# Mutating a minibinder against a DUF3846 domain protein

The binder covers a surface made of the start of a helix, an exposed strand and neighboring loops, where acidic and aromatic side chains lie among accessible backbone groups. The target is a DUF3846 domain-containing protein from Heyndrickxia sporothermodurans, and the binder has 65 residues.

Target: MGKMTFMVVKAGLPPVIEQFEVKSEQDTYNIIKNAVGGYVEALRLSDTCTLWVNEEGKINDLKPNFQLLDRAGIPQDYVVGNVIFTGVDDNGSTVGLTEEDLKLIEKRFISRTAFQYNA

Starting binder: MRRLLRYLRRFLPRGRRRARLVRVEEASADGDVVKLRATYDDGSVEHPPAMPREKAERIIREAER

Backbone model:
Amino acid sequence: MGKMTFMVVKAGLPPVIEQFEVKSEQDTYNIIKNAVGGYVEALRLSDTCTLWVNEEGKINDLKPNFQLLDRAGIPQDYVVGNVIFTGVDDNGSTVGLTEEDLKLIEKRFISRTAFQYNA
Amino acid sequence: MRRLLRYLRRFLPRGRRRARLVRVEEASADGDVVKLRATYDDGSVEHPPAMPREKAERIIREAER
């Protein structure tokens, strides 16, 4: 496996890009679970990028984090709690984020405002 | 609609939203972490992100209903 780059976004804090030493799929899952702090679920952001969130975060009213934007910059969903962005390959394995993934995440998926909800 | 089966549909490519799930099965495991293989009626095969064995087993049970 080796070094993998993920982006951790704790609610209320700026994104943090970190490298993790990974030896197995279990290691990647443990990193994801530790970052999120609970049972996790995946959201497909692109062919190469996954966002991991707390699967009960909205039900449990976790702290608002940020909005997910579409290509036009329009909010399509909102994110609560601590989250982590990872890469994904065609077999469903977690891999590191590329430079292009990181640029797309910052441009398209994370709004500058901490949280904006449109019911 | 079953929550776990709807979760699998998140991982379909954009052009295959109308495909129907035919089968889901365990493809591989690494400790407590399992990767599934989902087969759809258009012949496509998709691999959701790895998940805990308990969740994978619940998904398989829902698909067999």

All structures and effects are computed rather than measured, by comparing predicted interfaces. Each candidate is made from, and judged against, the working design, meaning the best so far. Mutations always refer to the binder.

## 1. R3F+F11K

In the binder's first helix, R3 has no lasting target contact, while F11 rests against target A42 and R44 and hydrogen-bonds to R44 through its backbone. The modelled interface deteriorates. No reliable pose emerges, possibly because lysine replaces an aromatic contact with a positive charge beside R44.

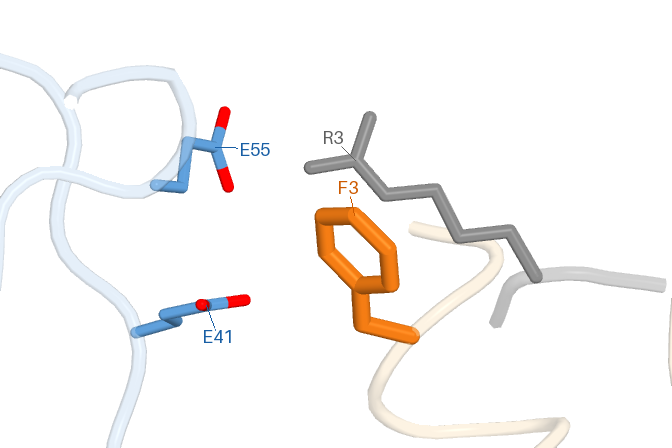
R3F overlaid on the earlier pose near target E41 and E55, with the old side chain gray, the new one orange and target residues blue. The close-ups each come from a single predicted structure, whose polar contacts are dashed; the text follows the consensus of the predictions, so the two can differ.

## 2. Y7G

Y7, in the same helix, lies against target E41 and hydrogen-bonds to the A42 backbone. The candidate comes out behind in the prediction. Its placement is uncertain; glycine removes both ring and hydroxyl and may also loosen the helix.

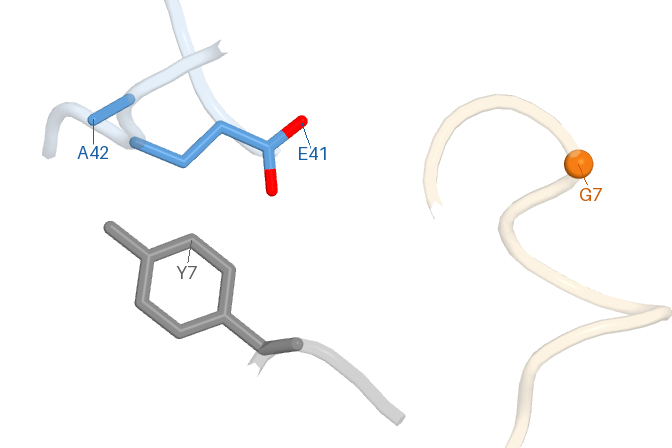
Y7G overlaid on the earlier pose, with target E41 and A42.

## 3. L12I+P13N+P49H

Loop residues L12 and P13 make no consistent contact, whereas P49, in another loop, sits against target A42 and W52. A weaker binder is expected. The binding mode is unresolved, and polar histidine may suit this nonpolar patch less well than proline.

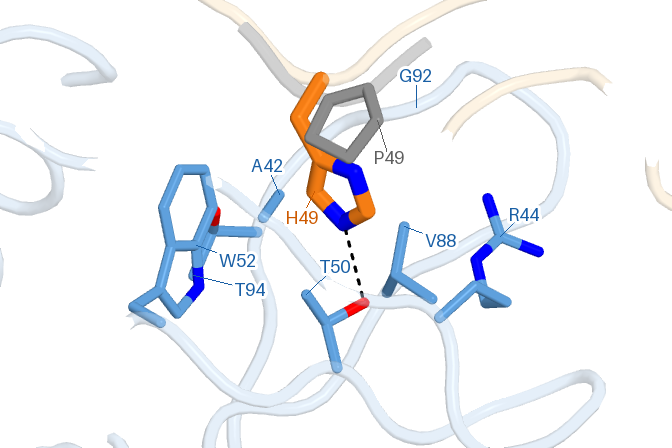
P49H with target A42, R44 and W52.

## 4. L12G+R14T+V33P

Neither L12 nor R14 holds the target, but V33, in the binder's second strand, touches target E25, Q26 and Y29. The modelled interface deteriorates sharply. No dependable pose remains, perhaps because proline lacks the backbone NH used in strand pairing.

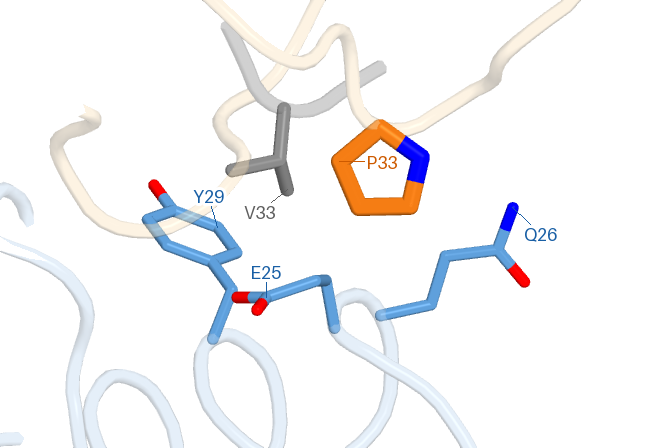
V33P with target E25, Q26 and Y29.

## 5. D30L

D30, in the binder's first strand, contacts target E25 and hydrogen-bonds to the backbone of E25 and Q26. This candidate falls far behind in the prediction. It cannot be placed with confidence. Aspartate probably caps the exposed NH groups at the start of the target helix, which leucine cannot do.

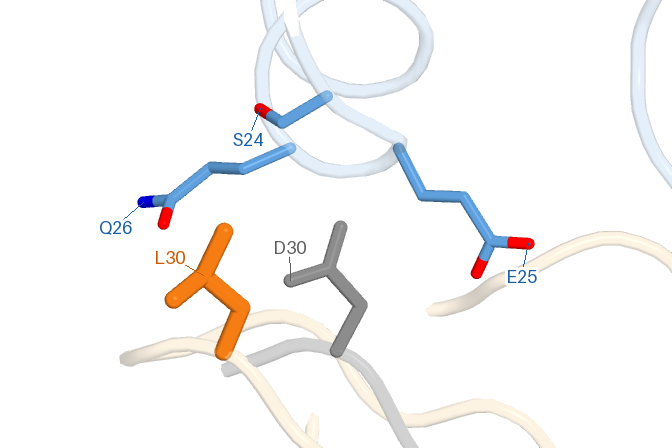
D30L with target S24, E25 and Q26.

## 6. R10L+V33A+P49Y

Helical R10 forms a salt bridge with target E41, hydrogen-bonds to the A42 backbone and touches L43. V33 meets the target helix, and P49 meets target A42 and W52. A much weaker binder is expected. With the pose uncertain, lost charge pairing, a smaller side chain at 33 and crowding at 49 are all plausible causes.

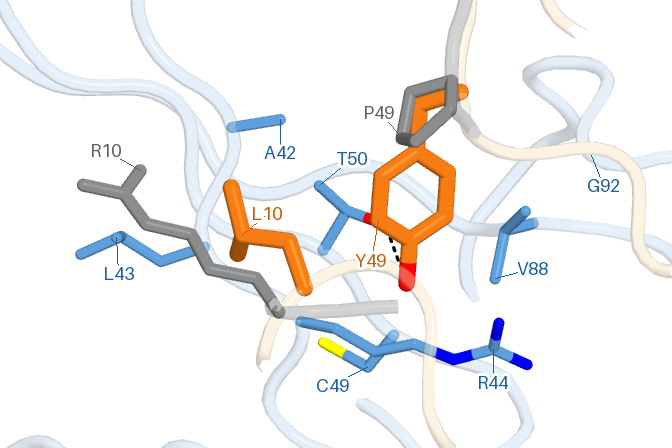
P49Y and R10L with target A42, L43 and R44.

## 7. R10Y+F11Y+A50L

R10 and F11 grip the target strand from E41 to R44. Loop residue A50 touches target E25 and shares a backbone hydrogen bond with G92. The modelled interface deteriorates. No convincing pose is found; losing the salt bridge may contribute, although the mutations cannot be separated.

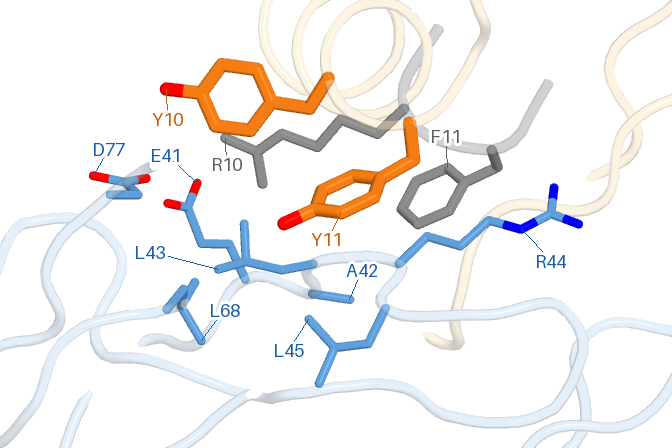
F11Y and R10Y overlaid on the earlier pose, with target E41 to R44.

## 8. R10F+R14A

R10 pairs with target E41, while R14 has no regular partner. The prediction puts this candidate behind. Its pose is again unreliable, consistent with an uncharged ring being unable to replace arginine's polar contacts.

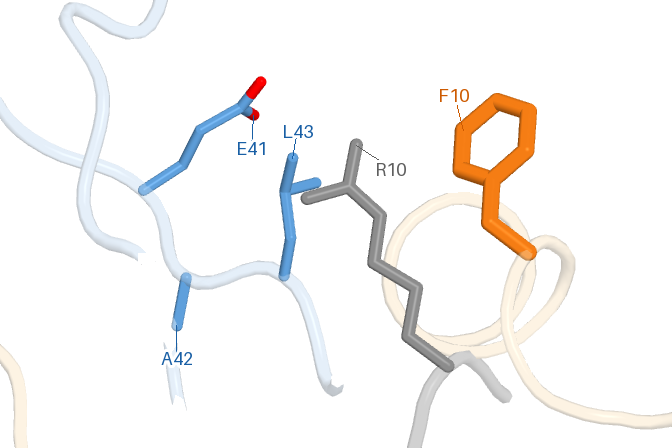
R10F overlaid on the earlier pose, with target E41, A42 and L43.

## 9. K35R

K35, in the binder's second strand, touches and hydrogen-bonds to target S93. The modelled interface is essentially unchanged in quality. Arginine keeps that bond, forms a salt bridge with target E25 and bonds to the N91 and G92 backbone. Losses elsewhere may offset this: binder F11 stops packing against R44, H47 leaves N91, and A50 loses its bond to G92. The working design retains lysine.

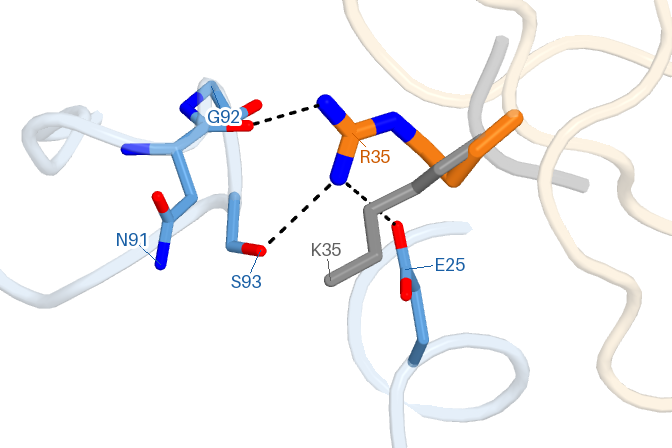
K35R with target E25, N91, G92 and S93.

## 10. R14L+D30R+D32L

R14 makes no stable contact, D30 bonds to the start of the target helix, and loop residue D32 hydrogen-bonds through its backbone to target Q26. The candidate is expected to bind far more weakly. No trustworthy pose results, and arginine at 30 is a likely contributor because it cannot accept hydrogen bonds from the helix.

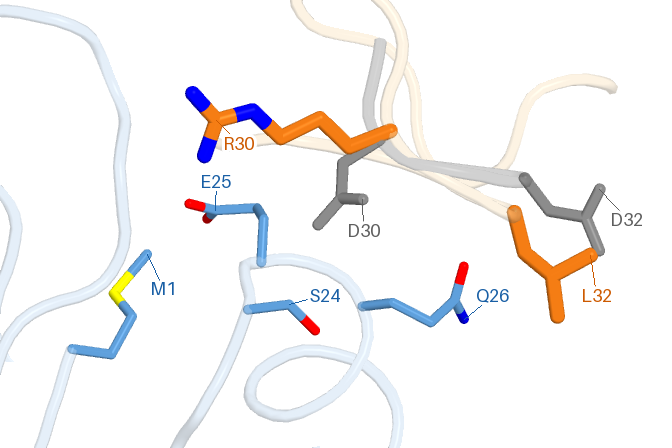
D30R and D32L overlaid on the earlier pose, with target S24, E25 and Q26.

## 11. D32K+A50V

D32 bonds to target Q26 through its backbone, and A50 contacts target E25 and G92. The modelled interface improves greatly, making this the working design. Both positions keep their contacts, and binder K35 now also rests against G92. Valine may fill the space better, or lysine may suit the acidic target, but the contacts do little to explain so large a gain.

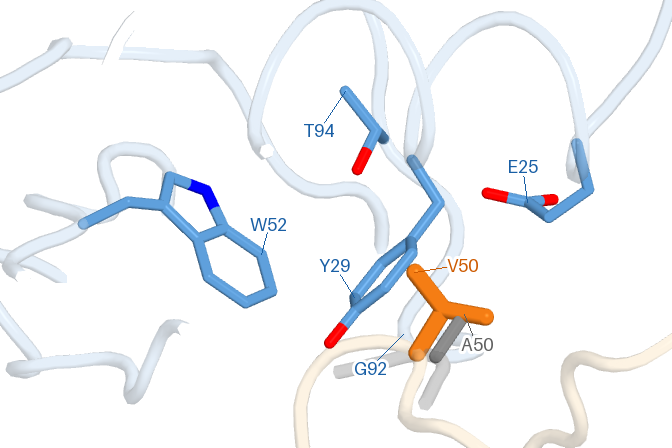
A50V with target E25, Y29, W52 and G92.

## 12. P13Y+K35R

P13 only grazes target R44, while K35 contacts target G92 and S93. This pair comes out far behind in the prediction. The pose is uncertain. Since K35R alone was neutral, suspicion falls on the loss of proline's loop constraint, though the working design has changed since then.

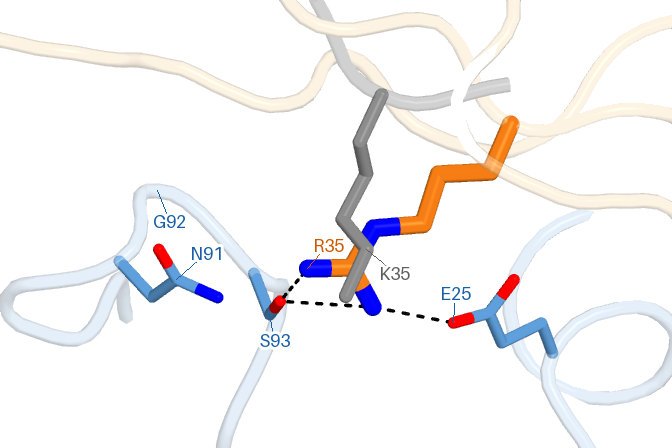
K35R with target E25, N91, G92 and S93.

## 13. D30E

D30 still hydrogen-bonds to the backbone of target E25 and Q26. The modelled interface deteriorates. Glutamate touches target S24 and E25 and keeps the E25 bond but loses the one to Q26, while binder K35 slips off G92. Charge is conserved, so aspartate's shorter reach appears to matter.

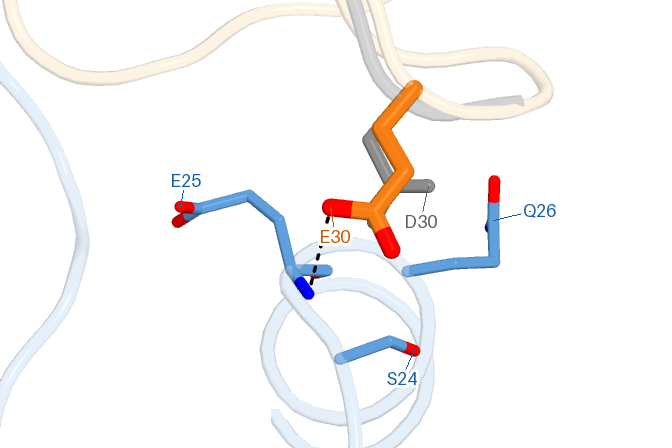
D30E with target S24, E25 and Q26.

## 14. P13D+K35Y

P13 lies at the fringe near target R44, and K35 bonds to target S93. The expected result is a much weaker binder. No credible pose is obtained. The loop may again miss its proline, or tyrosine may fit poorly where lysine lay.

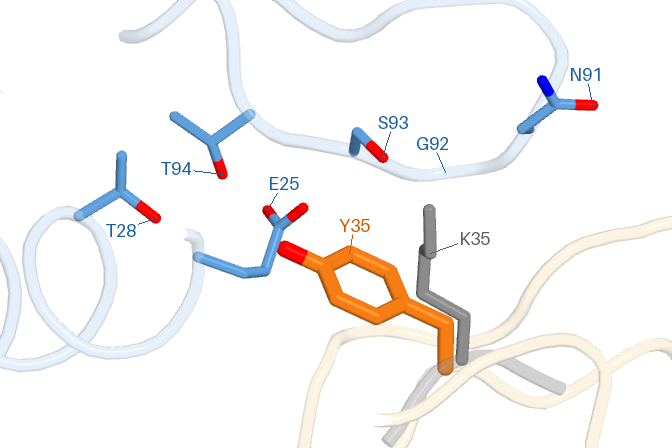
K35Y overlaid on the earlier pose, with target E25, G92 and S93.

## 15. K32E+H47L+P52R

All these positions lie in loops. K32 bonds through its backbone to target Q26, H47 touches target N91 and bonds to the D90 backbone, and P52 rests against target Y29. The candidate comes out ahead in the prediction and becomes the working design.

Binder R52 lies against target Y29 and Y39, hydrogen-bonds to Y29 through its backbone and forms a salt bridge with E55. Binder E32 keeps the Q26 bond, L47 keeps only the N91 contact, and K35 leaves G92. Arginine's added contacts are a plausible source of the gain, but no candidate isolates them.

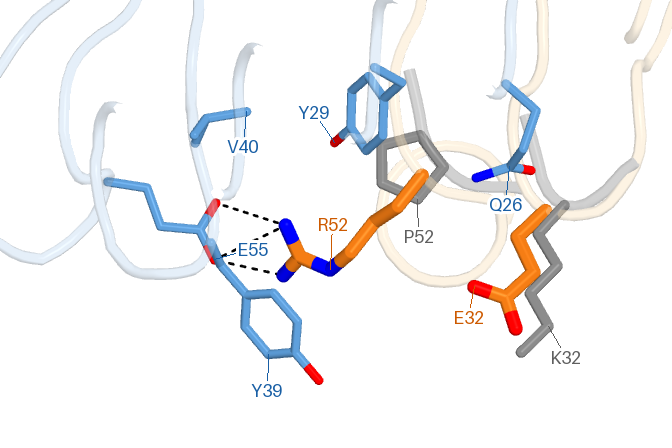
P52R and K32E with target Q26, Y29, Y39 and E55.

## 16. E46A

E46, in the binder's third strand, has no persistent target contact. The modelled interface improves, and the mutation is carried forward. Alanine makes no contact either, yet binder L12 gains a backbone hydrogen bond to target R44, and K35 pairs with E25 and touches G92. Binder R10 leaves L43, and R52 loses its hydrogen bond to Y29. The effect seems indirect, perhaps from reduced repulsion with the acidic target.

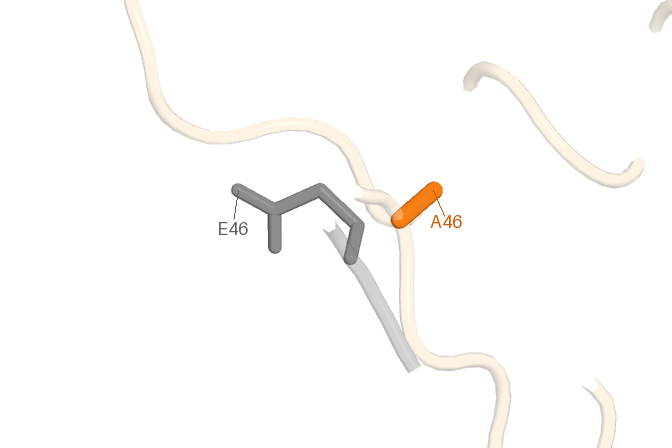
E46A, with no target residue close enough to be drawn.

## 17. Y7W+D30Y

Y7 engages target E41 and A42, and D30 bonds to the start of the target helix. The prediction places this candidate far behind. Tryptophan preserves the contacts at 7, but tyrosine at 30 touches E25 without the backbone bonds. Binder R10 also loses its links to E41 and A42, and V33 leaves E25, despite new contacts from F11, K35 and V50. The lost helix cap fits the earlier results at 30, though tryptophan may also disturb nearby R10.

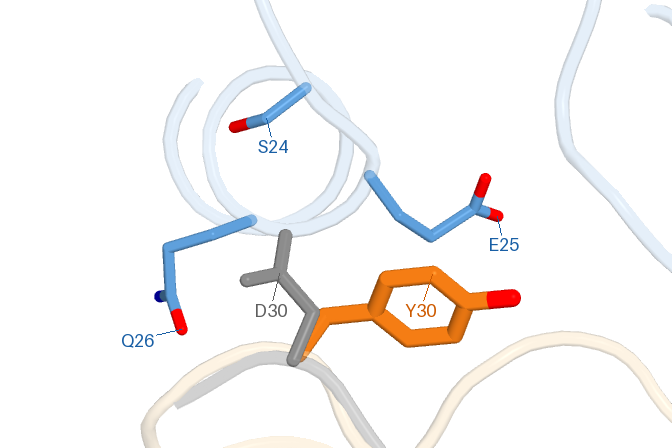
D30Y with target S24, E25 and Q26.

## 18. E32A+K35V+L47N

E32 contacts target Q26, K35 engages target E25, G92 and S93, and L47 touches target N91. A weaker binder is expected. Binder A32 keeps the backbone bond to Q26, N47 still touches N91, and V50 gains contact with target W52. Valine at 35 reaches only G92, so the missing salt bridge and hydrogen bond probably contribute.

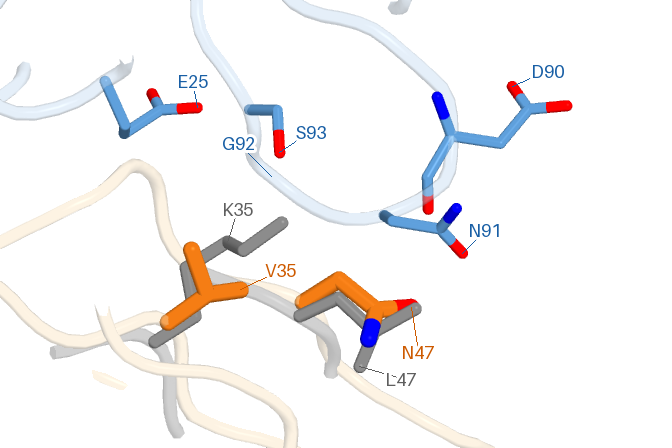
K35V and L47N with target E25, N91, G92 and S93.

## What the predictions favor

The best design is candidate 16, carrying D32E+E46A+H47L+A50V+P52R. Its interface is confidently modelled and comes out far ahead of the start.

Final binder: MRRLLRYLRRFLPRGRRRARLVRVEEASADGEVVKLRATYDDGSVALPPVMRREKAERIIREAER

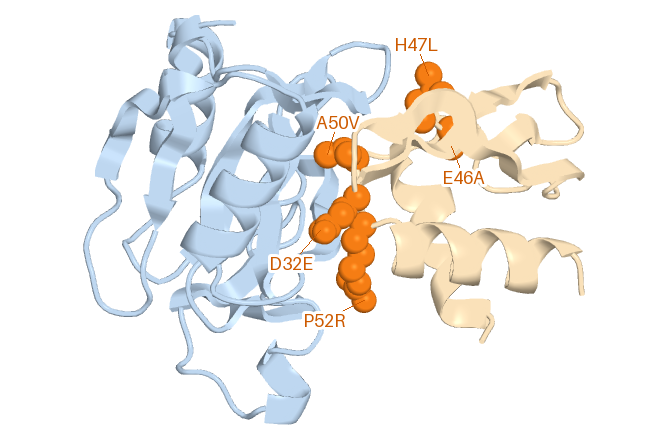
The final complex, with the target pale blue, the binder pale orange and side chains that differ from the start as orange spheres.

At the target helix, the predictions favor a short hydrogen-bond acceptor, binder D30, facing the E25 and Q26 backbone, with compact nonpolar V33 and V50 nearby. Along the target strand, they favor aromatic binder Y7 and F11, and P49 against target A42 and W52.

Long basic side chains suit the target's glutamates: binder R10 pairs with E41, K35 with E25, and both R52 and K55 with E55. Binder position 32 bonds through its backbone and accepts either charge, while alanine is preferred to glutamate at 46.

The clearest changes to avoid are replacing D30, even with glutamate, and stripping the side chain from Y7. Candidates that remove the positive charge at 10 or 35, or replace P13, V33 or P49, also fall behind, although that evidence comes only from combined mutations.